Interviewer: What is the target, and where does the binder sit?

Designer: It is a protein-disulfide isomerase from Chryseobacterium, possibly just one domain of it. The binder, a nanobody, sits on a mostly helical surface that mixes hydrophobic and charged side chains. All structures and outcomes here are computed, not measured.

Interviewer: The target sequence is: MSVLRIPVSPNDHVQGDPNTAKIVLVEYGDYQCPYCGHAFPLVKRFAEEHSDEVAFIFRNFPLTDSHEYAMAAATIAEAAGKQGKFWEMHDLIYNNQNMLNEDMLKECIKALKLDIHKVENDITTANLQDKIETDFEGGVRSGVNGTPSFFVNNQKWEDYDGTYDSFIDLLS

The starting nanobody is: QVQLQESGGGLVQPGGSLRLSCAASGTTFSVLLLGWYRQAPGKERELVASIFLDDNTRYAESVEGRFTISRDNVKNTLYLQMNSLKPEDTAMYYCRDFLKGSWGQGTQVTVSS

Computed backbone of the complex, before any changes:
Amino acid sequence: MSVLRIPVSPNDHVQGDPNTAKIVLVEYGDYQCPYCGHAFPLVKRFAEEHSDEVAFIFRNFPLTDSHEYAMAAATIAEAAGKQGKFWEMHDLIYNNQNMLNEDMLKECIKALKLDIHKVENDITTANLQDKIETDFEGGVRSGVNGTPSFFVNNQKWEDYDGTYDSFIDLLS
Amino acid sequence: QVQLQESGGGLVQPGGSLRLSCAASGTTFSVLLLGWYRQAPGKERELVASIFLDDNTRYAESVEGRFTISRDNVKNTLYLQMNSLKPEDTAMYYCRDFLKGSWGQGTQVTVSS
């Protein structure tokens, strides 16, 4: 049995209200993982169509040994978050996952009109990498051994099967 | 331990040039942000040049117009071309991959009048 070891907090990227939602859904994900790419439209639909019952949190779990661009993508999403555009960047990266590389990330920065000097400065201060590393280590401590891994109301969700119906079952 | 290895330093006269190289041993450079730092004795290290996503370069005011950072992805090598060197440029020079860890040994640049 695996429980979420790092509680949801104001430092998390959240859609919905985790203090009132019936379902608090936490994902540990990797922007270059194909299975996370598959889950993305399912999670997005679930969280949007059930926004009064669901709070969604995304946490970084970059599999850097296998995924050349995973850390860069995570870093750029966190940088976008420093400018109030985390979810816009998160969505843009996953929607274009099959083209993930340096040029794609640069085009995403331009598309969201981020301040590129601020992006670079935020990377050099190491706050972004610290956040990503904290997410990853917390995931390891919580029993995450692959992506995507989901927790529902602090319990590891073992019944996720890559279908939308598995999310709908959480509402029953 | 040390994933980055600097070379190309040496003793030069003021007005001279050097090209520093940084090779990533046992790994590849990350694709995001690379840079060169320098540290003179008794001083804090300072960022002298950086390259972001292979085309956005920035330089410290003290070196702008004289130094050029570049990257060769085929050779997996980061460069710092240093022209019009001044005694104030004397320092140990380190390359850095901002998504990866520790500092290398550095390469000494000495500019003596």

Numbering runs sequentially along each chain, not by an antibody scheme. Each swap changes the nanobody, starting from the best design so far, the template. What happens to binding with L99->D?

Designer: Predicted binding decreases. In CDR3, L99 rests against the target's M71, A72 and T75, and with aspartate the binder cannot be placed reliably. A charge probably suits this largely nonpolar patch poorly.

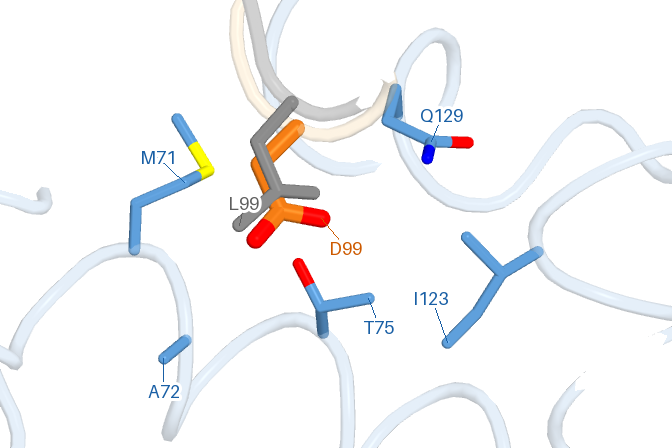
L99->D near target M71, A72 and T75, with the old side chain gray, the new one orange and target residues blue. Here and below, any dashes link polar atoms that lie close in one sampled model; the text counts only contacts that most of the models share.

Interviewer: Would the F98->L variant bind less well than the template?

Designer: No, about as well in the prediction. Either side chain at this CDR3 position meets target T124, so the ring seems dispensable. The template keeps F98.

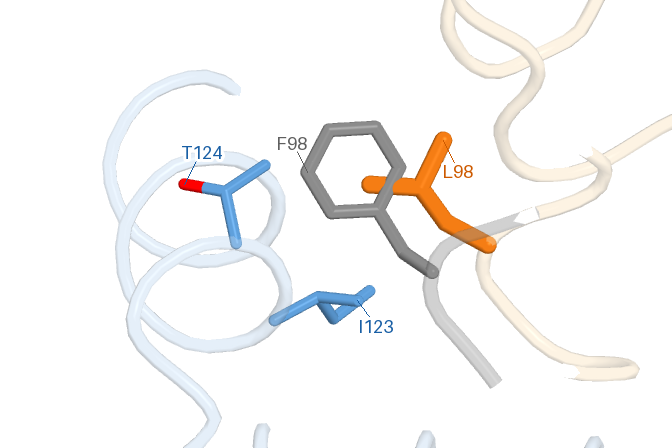
F98->L beside target I123 and T124.

Interviewer: Does L32->H tend to improve or spoil binding?

Designer: It is predicted to spoil it. L32 in CDR1 nestles against target T75, I76 and I123, whereas the variant has no dependable pose. Polar histidine is probably a poor match for those greasy neighbors.

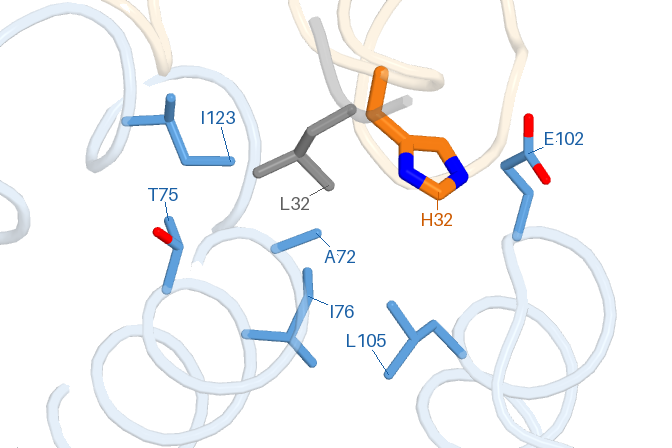
L32->H laid onto the template's pose, near target T75, I76 and I123.

Interviewer: Is G101->Q a gain-of-affinity swap?

Designer: Yes, predicted affinity improves, and this becomes the template. The CDR3 glycine has no steady contact, while glutamine just reaches target Q129. That polar touch may help, though it is a thin explanation.

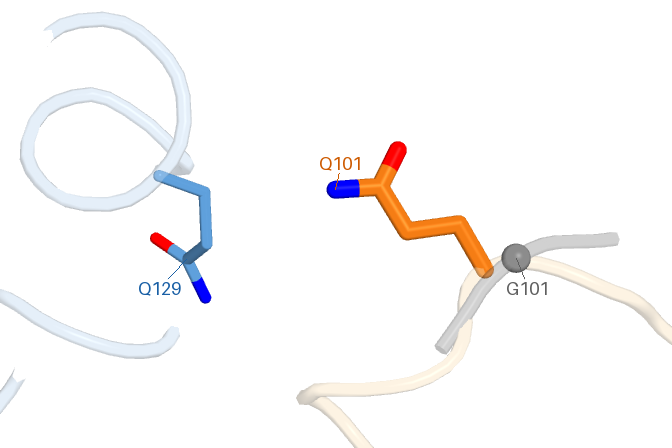
G101->Q beside target Q129.

Interviewer: Suppose F52->W comes in. What happens?

Designer: Predicted binding stays put, so F52 remains. This CDR2 ring lies against target I76, I109, I116, V119, E120 and I123. Tryptophan loses I76 but hydrogen-bonds to the I116 backbone. Elsewhere, binder L32 meets target K106, and binder D54 and K100 form salt bridges with target K106 and E68 respectively. More contacts need not mean a better design.

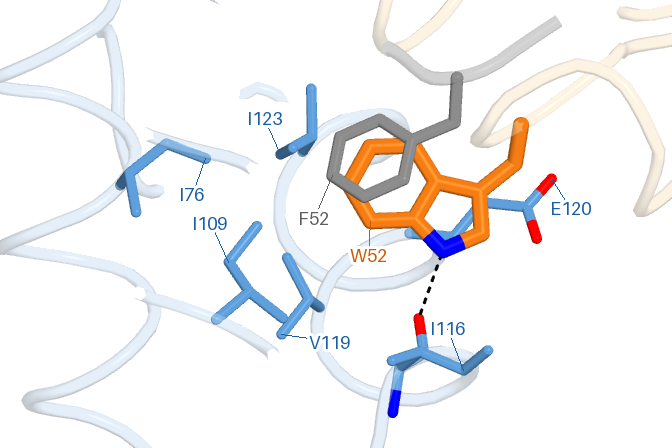
F52->W among target I76, I109, I116, V119, E120 and I123.

Interviewer: Would a variant with both N56->D and R58->I bind less well?

Designer: No, it is expected to bind better, and both CDR2 swaps enter the template. Binder 56 stays against target I116 and trades a hydrogen bond to E120 for one to H117, although its new charge sits near E120. Binder 58 gives up a salt bridge to target E120 and a hydrogen bond to N121, instead lying against both and H117. Binder L32 also gains target K106, and binder Q101 gains target M71. Neither swap can be credited alone.

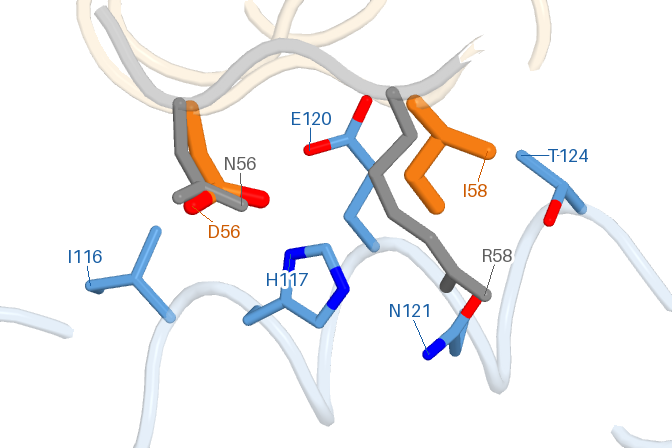
N56->D and R58->I near target I116, H117, E120 and N121, with the old binder laid onto the new pose.

Interviewer: Does S30->K improve binding or spoil it?

Designer: It spoils predicted binding badly. S30 in CDR1 only grazes target E102, and with lysine no convincing pose emerges. Despite the nearby acids, its length or repulsion from target K106 may be the trouble.

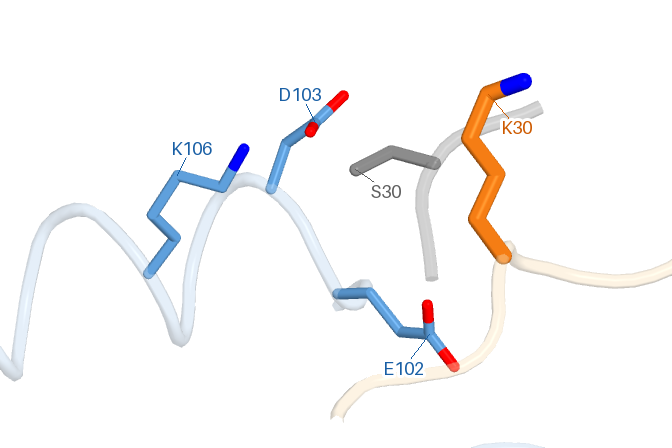
S30->K laid onto the template's pose, near target E102, D103 and K106.

Interviewer: On the current template, does F52->W raise affinity?

Designer: No, it sharply reduces predicted affinity. F52 now contacts target I116, V119 and E120, and tryptophan leaves the binder's placement uncertain. The same swap is neutral before binder positions 56 and 58 change, so those changes may leave less room for a larger ring.

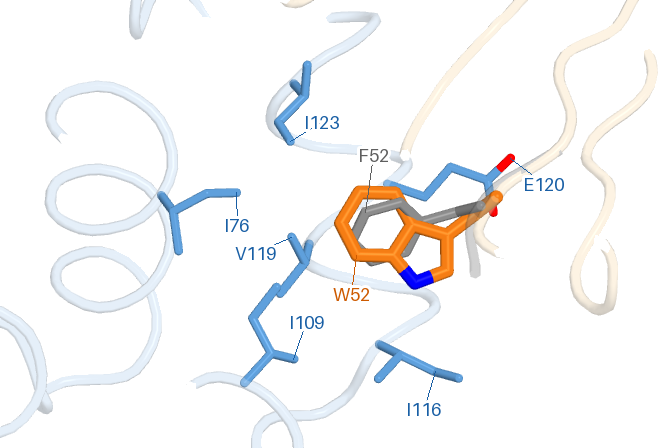
F52->W with target I116, V119, E120 and their neighbors.

Interviewer: What happens to binding with D56->L?

Designer: It falls steeply in the prediction. Aspartate touches target I116 and hydrogen-bonds to H117. Leucine's side chain cannot make that bond, and the variant lacks a reliable pose. Polarity here seems to matter more than relieving repulsion from target E120.

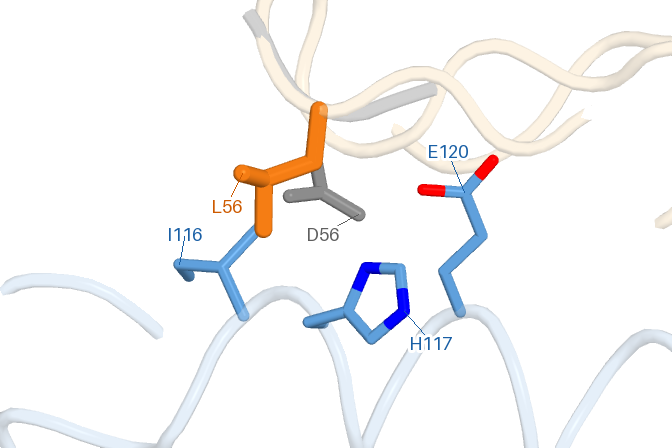
D56->L laid onto the template's pose, near target I116, H117 and E120.

Interviewer: Would T28->I bind less well than the template?

Designer: No, it is modelled to bind about as well. Neither residue at this CDR1 position keeps a steady contact with the target, and T28 stays.

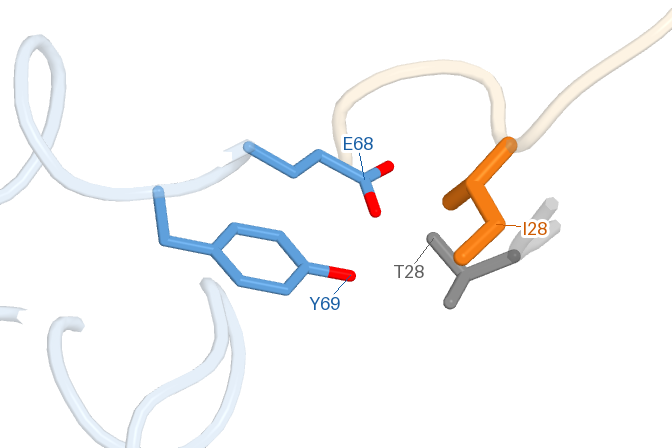
T28->I with target E68 and Y69, the old binder laid onto the new pose.

Interviewer: Does F52->R tend to help or harm binding?

Designer: It is predicted to harm it greatly. Arginine hydrogen-bonds to target H117 and still meets E120, but loses I116 and V119. The pose shifts: binder V31, L32 and L53 find new contacts, while V31 and L32 lose links to target E102, and L32 leaves target K106. A charged chain apparently cannot replace the ring's hydrophobic fit.

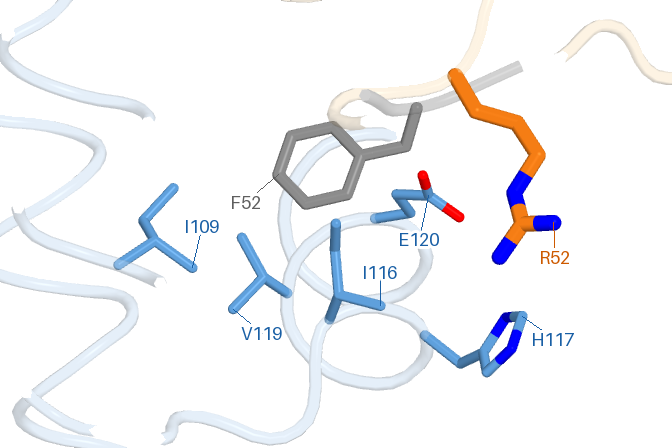
F52->R among target I116, H117, V119 and E120.

Interviewer: Is T57->Y a gain in affinity?

Designer: No, computed affinity is essentially unchanged. Both residues at this CDR2 position merely brush target H117 and E120, so the ring seems to add little. T57 stays.

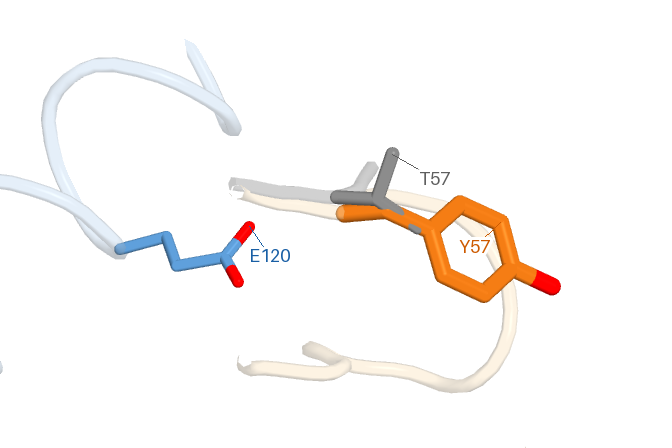
T57->Y beside target E120.

Interviewer: What if D56->G and T57->P come in together?

Designer: Predicted binding drops a long way, with no trustworthy pose. Glycine removes the side chain that bonds to target H117, and proline, replacing a lightly touching threonine, may distort CDR2. Their effects cannot be separated.

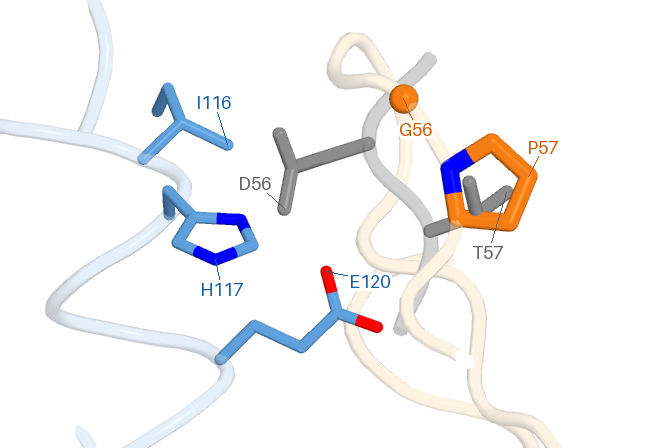
D56->G and T57->P laid onto the template's pose, near target I116, H117 and E120.

Interviewer: Would the K100->N variant bind less well?

Designer: Yes, less well by prediction. Both residues in CDR3 only skim target E68 and E102, so the contacts alone do not explain it. Losing a positive charge near those acids is a plausible cause.

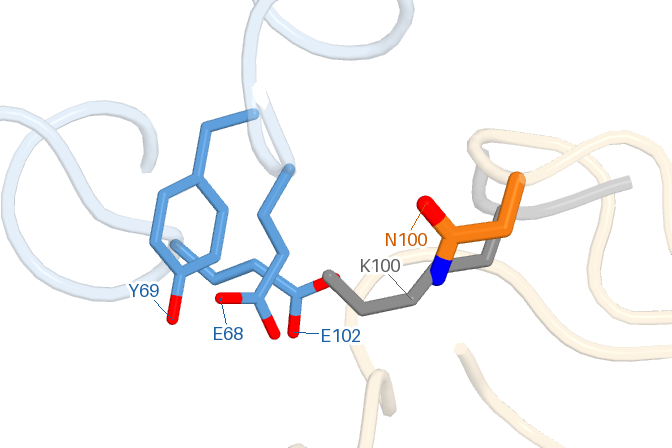
K100->N near target E68, Y69 and E102.

Interviewer: Does F29->D tend to improve or spoil binding?

Designer: It improves predicted binding greatly and joins the template. F29 in CDR1 has no steady target contact. Aspartate hydrogen-bonds to target Y69 and the E102 backbone, and lies against target Y69, N101 and D103. Binder S30 gains a backbone hydrogen bond to target D103, and binder L99 reaches target E102, while binder V31 lets go of it. The new polar network seems to outweigh the like charge of D103.

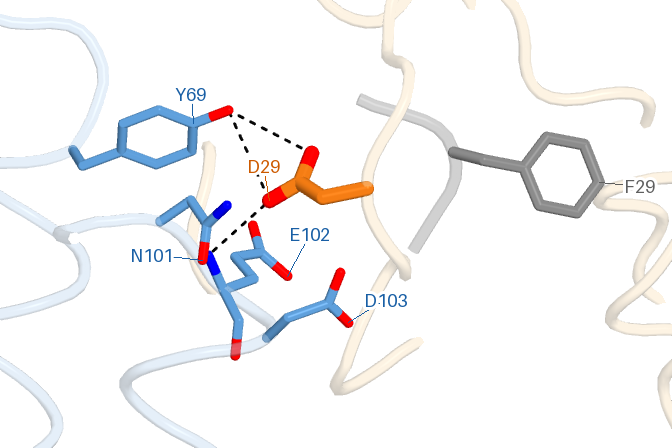
F29->D among target Y69, N101, E102 and D103.

Interviewer: Which design is best overall?

Designer: The one carrying F29->D, N56->D, R58->I and G101->Q. It is predicted to bind far better than the start, with a confidently modelled interface. Its sequence is: QVQLQESGGGLVQPGGSLRLSCAASGTTDSVLLLGWYRQAPGKERELVASIFLDDDTIYAESVEGRFTISRDNVKNTLYLQMNSLKPEDTAMYYCRDFLKQSWGQGTQVTVSS

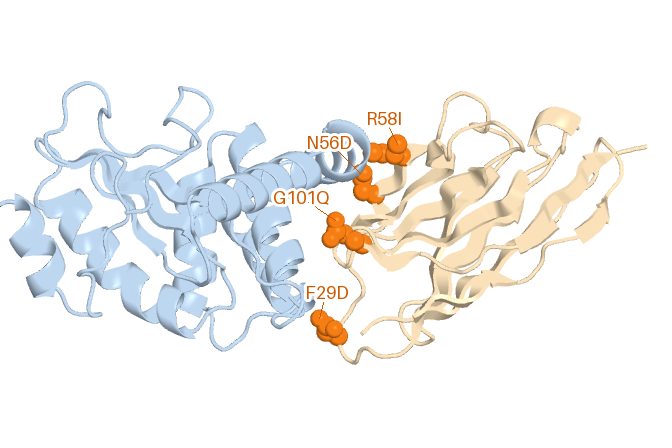
The final complex, with the target pale blue, the binder pale orange and side chains that differ from the start as orange spheres.

Interviewer: So what does this target want from a binder?

Designer: The predictions favor hydrophobic anchors flanked by well-placed polar groups. The anchors are binder F52 against target I116 and V119, binder L99 against target A72, T75 and I76, and leucine at binder 32. Binder 98 accepts phenylalanine or leucine.

Around them, the predictions favor aspartate at binder 29, bonding to target Y69 and the E102 backbone, and the binder pair D56 and I58 beside target H117. They also prefer lysine at binder 100, which ends up in a salt bridge with target E102, and glutamine at binder 101, which ends up hydrogen-bonded to target Q129 and E133.

On the binder, they disfavor polar or charged replacements for the anchors, lysine at 30, leucine at 56, and glycine at 56 combined with proline at 57. Extra bulk at 28 or 57 brings no predicted benefit, and tryptophan at 52 is best avoided once D56 and I58 are present.